Student: The target is a bacterial VapC family toxin from a type II toxin-antitoxin system: MILIDTHVLIWLRAGDARLGPICRTELDRALQESELALSAISFWEIELLRNSGRIELRLETAEWRRRLMDEGLIELPVDGETGIRAASLSGFGGDPADRLIVATALAGHRLVTADRRILQWPGTLAKLDATQ

The starting design is a 76-residue minibinder: MAKKKKNKKGEDVIVIDEEDVMRMQIPRFLESLEEIREIIEKVGIGNIPPEEMASMMRRIAWGIKIMKLAAEIAAQ

Here is the predicted structure of the unmutated complex.
Amino acid sequence: MILIDTHVLIWLRAGDARLGPICRTELDRALQESELALSAISFWEIELLRNSGRIELRLETAEWRRRLMDEGLIELPVDGETGIRAASLSGFGGDPADRLIVATALAGHRLVTADRRILQWPGTLAKLDATQ
Amino acid sequence: MAKKKKNKKGEDVIVIDEEDVMRMQIPRFLESLEEIREIIEKVGIGNIPPEEMASMMRRIAWGIKIMKLAAEIAAQ
């Protein structure tokens, strides 16, 4: 599937131009075909961003999550195997949420992100630059 | 489309308005339906490859979800 990080979801749903037109087309198609995924950790990040005033939603985060799931977005769990993989990543100094998202993608998903550290990480990860 | 505002600390705030998202998604679903109608009329339903048929059915199922959400909001 295509896995997006937290900011890519925010940009997609806000219509933010930082998400490039090639990626927007790919993500819209993936959503329509039930091929678009998000890590469960991203909802923790969304609630933090909302609480700090960095995003504004008219809905409670839990209701927004329900709507996204109803639209066909797939939530991937953070299980113990993912946690171990995230902790074991070498050469990547990302914060815990970034490590969990990368570890989730390493299970067989293409990660769409604008994070330069992830895009330049030398590990074997299928990637797409979100600014494209 | 993207609205810009500042919070109390002067930081940029990304505004997500799901009604705006739905207003954009309905026309996209209608475009998908028109594309599907054109393919069926030009190619014939029995001549459509199975993988293309599966994609068309997933797009229709997605659009039904969007229309149901829109109807739920309108009923509130």

Where do they meet?

Tutor: Binder Ile14 and Ile16 pair backbone to backbone with the target's Arg54–Glu56 loop, and Ile16 nestles among target Ile10, Leu57 and Trp64. The binder's first helix faces target Arg13, while its second lies along target Gln32, Glu33 and Glu71. These structures are computed models, and every binding outcome is a prediction rather than a measurement.

Student: How does the first trial, I14F with I16N and I66H, fare?

Tutor: The calculation disfavors it, so the start remains the current lead. No reliable pose emerges to explain why. Putting polar asparagine in Ile16's largely hydrophobic niche may be costly, but the edits cannot be separated.

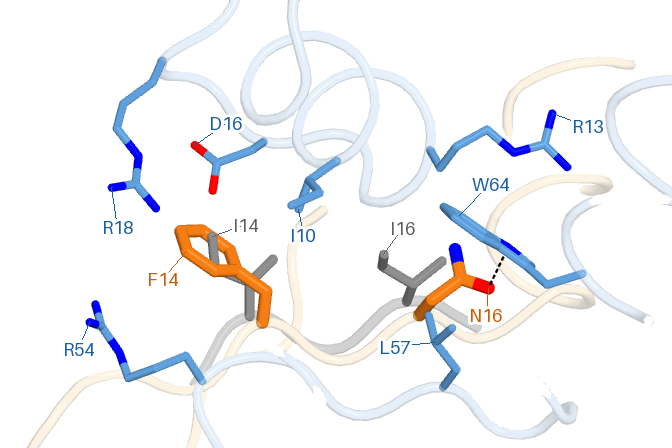
I14F and I16N near target Ile10, Leu57 and Trp64, with old side chains gray, new ones orange and target residues blue. Dashes in these pictures mark polar contacts in a single prediction; the text follows the consensus of the predictions, so the two can differ.

Student: What about V21Y with L69K?

Tutor: The pair is favored and becomes the current lead. On the first helix, Val21 only rests against target Arg13, whereas Tyr21 also hydrogen-bonds to it, a plausible source of the gain. On the second helix, Lys69 just grazes the target, as leucine does.

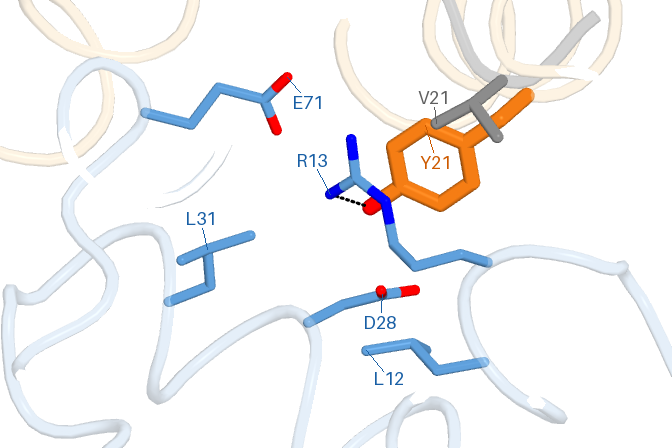
V21Y near target Arg13, Asp28 and Leu31.

Student: And R58V?

Tutor: It comes out about level and is not kept. This second-helix position trades a salt bridge with target Glu33 for simple contact, while binder Tyr21 gains a hydrogen bond to target Asp28. The bridge seems dispensable here.

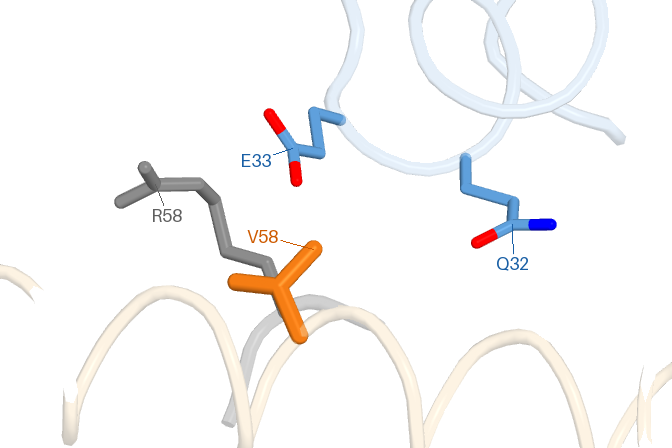
R58V beside target Gln32 and Glu33.

Student: What happens with Y21S and M67F?

Tutor: They are disfavored and dropped. Ser21 hydrogen-bonds to the backbone of target Arg13 but loses the ring's packing, suggesting that a hydroxyl alone is insufficient. Binder position 67 makes no lasting target contact either way, though it may still contribute.

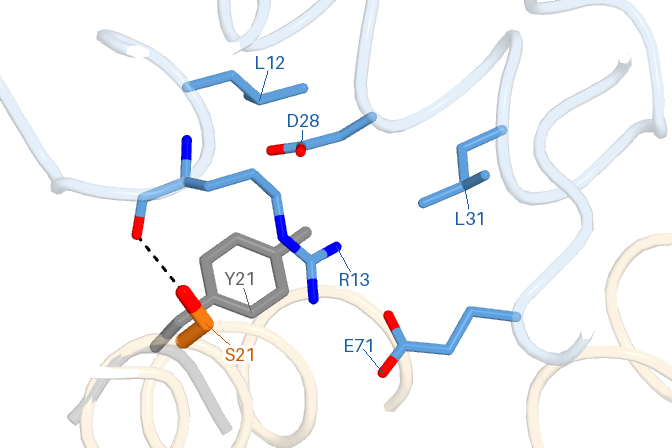
Y21S near target Arg13 and Asp28.

Student: How about Y21L with R59L?

Tutor: The calculation favors the current lead over this pair. Leu21 touches target Arg13, but its side chain cannot hydrogen-bond. On the second helix, Leu59 gives up arginine's contact with target Arg29 and only brushes Gln32. Either loss could matter.

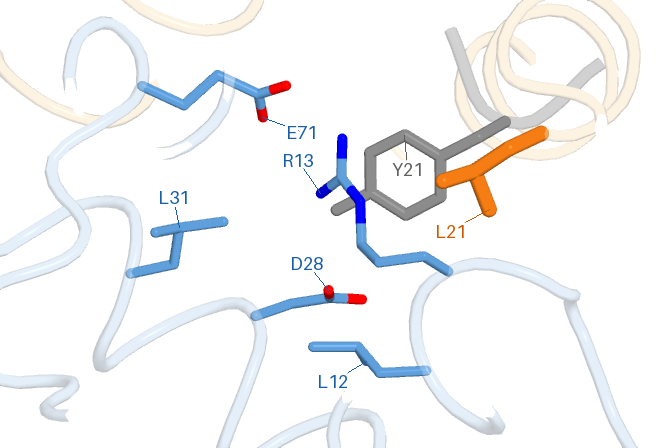
Y21L near target Arg13 and Leu31.

Student: What does G63Y do?

Tutor: It is favored, giving a new current lead. Glycine offers the target no steady contact from this second-helix position, while tyrosine reaches across to hydrogen-bond with target Gln32. That reach probably explains the gain, which comes even as binder Tyr21 loses its hydrogen bond to target Arg13.

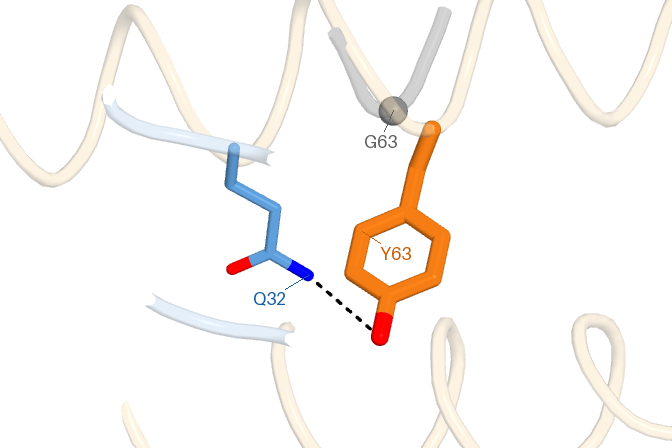
G63Y beside target Gln32.

Student: And I73R?

Tutor: The calculation favors it, and it joins the current lead. Near the second helix's end, Ile73 has by now no stable target contact, whereas Arg73 lies against target Arg67. Both are positive, so contact between the long side chains may outweigh their repulsion. Binder Tyr21 also recovers its hydrogen bond.

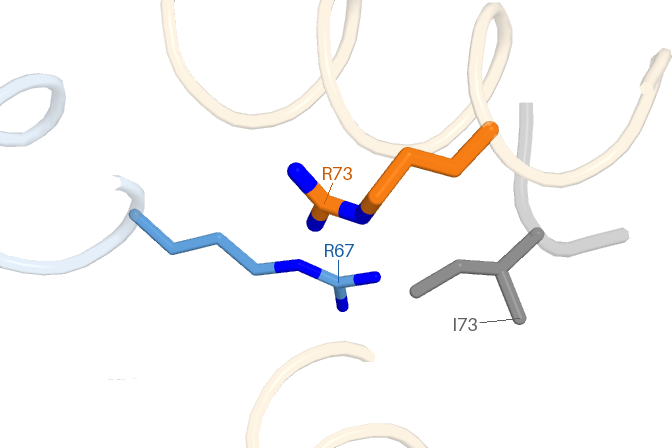
I73R beside target Arg67, with the old binder laid onto the new pose.

Student: What comes of Y63F?

Tutor: It is disfavored, so Tyr63 stays. Phenylalanine still meets target Gln32 but loses the hydrogen bond. Because the edit removes only a hydroxyl, it points to that group's bond with the glutamine as useful.

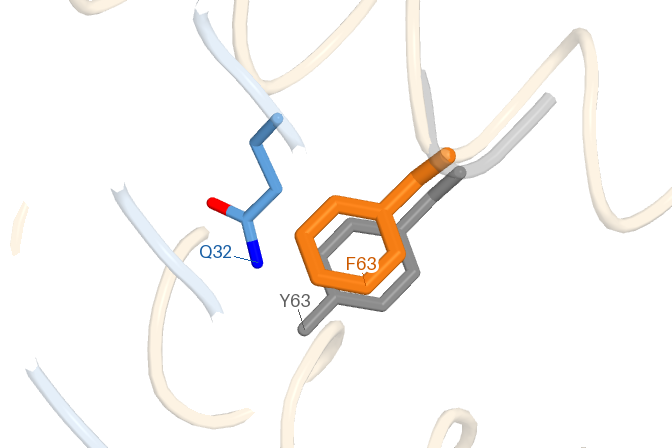
Y63F beside target Gln32.

Student: And R59S?

Tutor: The calculation has no real preference, and Arg59 stays. Arginine leans against target Gln32, while serine hydrogen-bonds to it, so one interaction apparently substitutes for the other.

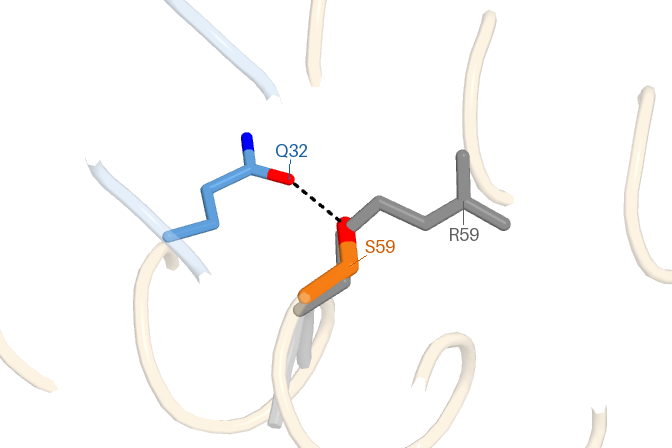
R59S beside target Gln32.

Student: How do E11R, S32L and I66F fare together?

Tutor: They are favored, and all enter the current lead. On the second strand, Arg11 keeps contact with target Arg54 despite their like charges. Phe66 on the second helix meets target Glu71, as isoleucine does, and binder position 32 still has no steady partner. Those contacts hardly explain the gain. Changes elsewhere may help, including a new salt bridge from binder Arg28 to target Asp28, but no single edit earns the credit.

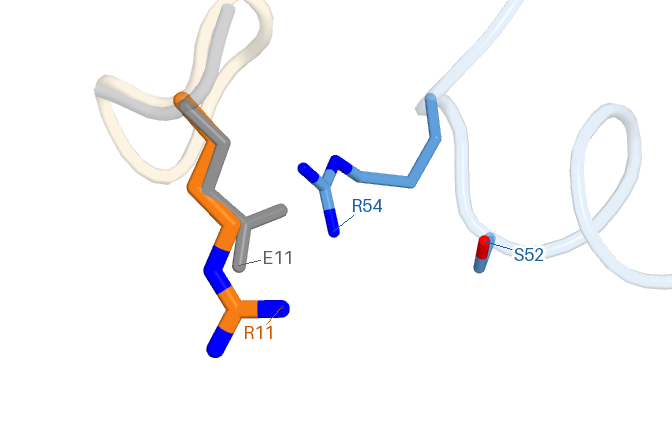
E11R near target Ser52 and Arg54.

Student: What about V15W, M24Y and R59E?

Tutor: The set is strongly disfavored and discarded. Binder Arg59 now contacts target Arg29, Gln32 and Glu33, with a hydrogen bond to Gln32, and the shorter glutamate loses nearly all of this. Binder position 24 shifts from target Gly15 to Arg24. On the second strand, Trp15 settles against target Glu56, perhaps displacing binder Lys5, whose salt bridge there disappears.

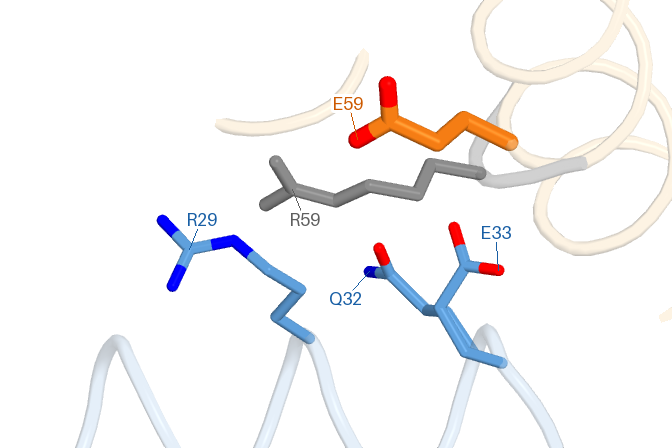
R59E near target Arg29, Gln32 and Glu33.

Student: And V15Y with Y21D?

Tutor: The calculation disfavors them by a wide margin, leaving the current lead unchanged. Asp21 abandons target Arg13 for a salt bridge with Arg67, which puts it near the negative Glu71. Binder Tyr15 hydrogen-bonds to target Glu56, and binder Lys5 again loses its bridge. Bulk at position 15 may be a shared problem, though it never appears alone.

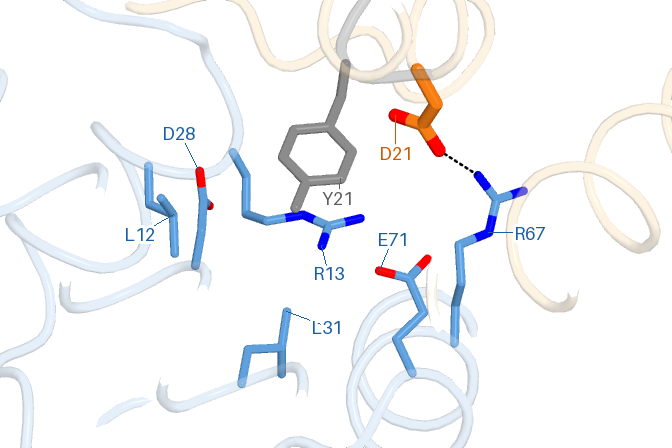
Y21D near target Arg13, Arg67 and Glu71.

Student: What follows from E18M with W62R?

Tutor: They are heavily disfavored, and neither is kept. On the first helix, Glu18 forms a salt bridge with target Arg13 and a hydrogen bond with Trp64, which methionine replaces with packing alone. On the second, Trp62 covers target Leu31 and Gln32 and hydrogen-bonds to Glu71's backbone. Arg62 instead pairs with target Glu33, which binder Ser55 and Arg58 release. Either edit may remove an anchor.

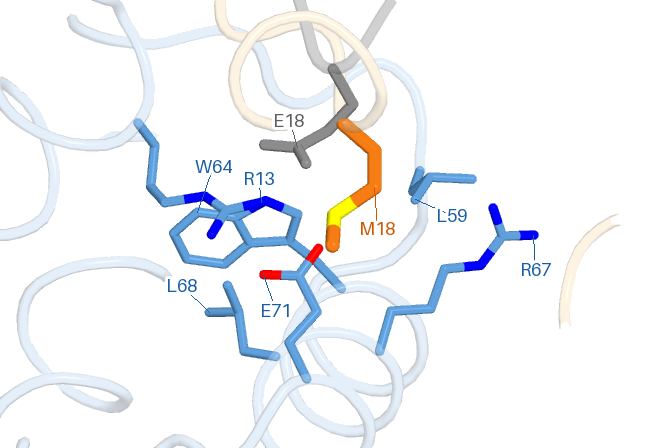
E18M near target Arg13, Leu59, Trp64 and Arg67.

Student: How about I14V, Y21V and R73I?

Tutor: The current lead is strongly favored over this set. Val14 preserves the strand pairing and the contact with target Ile10. The reversions look more responsible, since Val21 loses the hydrogen bond to target Arg13 and Ile73 loses touch with target Arg67.

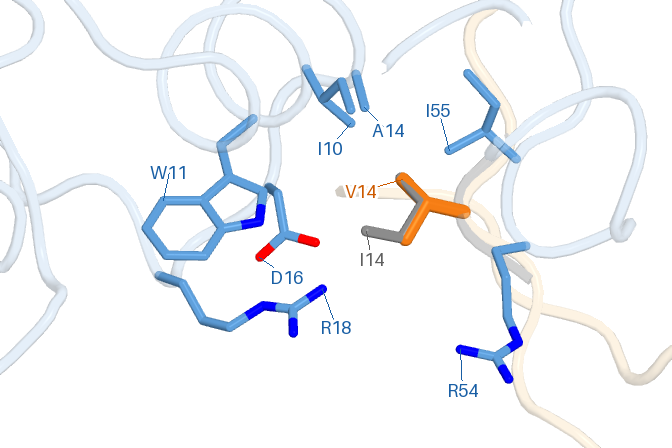
I14V near target Ile10, Arg54 and Ile55.

Student: What does I16Y do?

Tutor: It is disfavored, so Ile16 stays in the loop after the second strand. Tyrosine adds hydrogen bonds to target Arg13 and the backbone of target Arg58 but leaves Ile10. Binder Ile14 loses its backbone bond to target Arg54, and binder Glu18 its bond to target Trp64. The larger ring seems to fit only at its neighbors' expense.

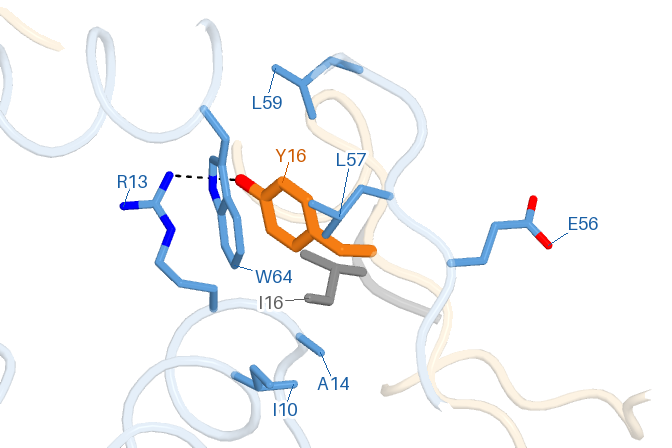
I16Y among target Ile10, Arg13, Leu57 and Trp64.

Student: And A2H?

Tutor: It is neither favored nor disfavored, and Ala2 stays. Both residues touch target Asp16 from the binder's opening loop, so histidine appears to add little.

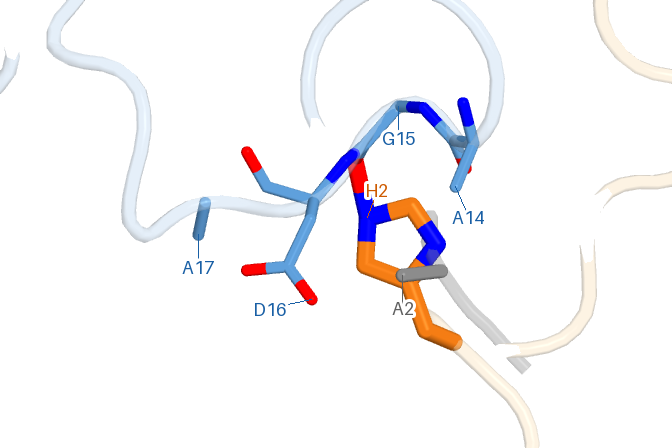
A2H near target Gly15 and Asp16.

Student: Which design is best overall?

Tutor: The one carrying E11R, V21Y, S32L, G63Y, I66F, L69K and I73R, which the calculation favors far above the start, with a confidently predicted interface: MAKKKKNKKGRDVIVIDEEDYMRMQIPRFLELLEEIREIIEKVGIGNIPPEEMASMMRRIAWYIKFMKKAAERAAQ

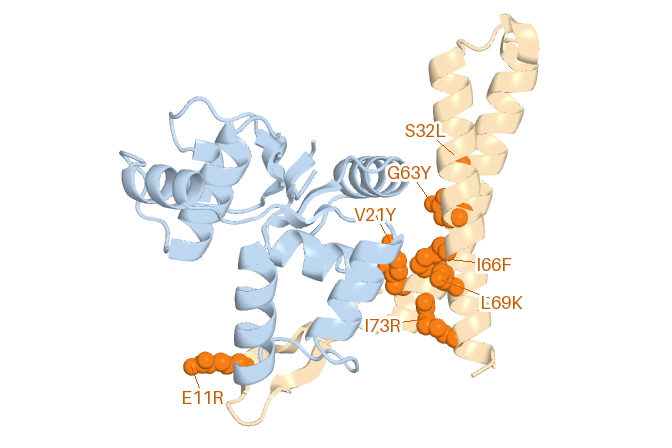
The whole final complex, with the target pale blue, the binder pale orange and side chains that differ from the start as orange spheres.

Student: What does this target want from a binder?

Tutor: The predictions favor a strand paired with the target's Arg54–Glu56 loop, with binder Lys5 bridging to Glu56 and a branched hydrophobic Ile16 beside target Ile10 and Trp64. On the first helix, favored designs meet target Arg13 with acidic Glu18 and with Tyr21, which offers both a ring and a hydroxyl. On the second, they place Trp62 over target Leu31, Tyr63's hydroxyl at target Gln32 and the long Arg73 against target Arg67. Single edits support binder positions 16, 63 and 73, while the others rest on combined edits and modeled contacts.

Binder positions 2, 58 and 59 tolerate the single edits tried. The predictions argue against tyrosine at 16 or losing the hydroxyl at 63 and, less certainly, against bulky aromatics at 15, acids at 21 or 59, and replacing Glu18 and Trp62. Like charges alone need not rule out a contact, since favored designs set arginine beside arginine.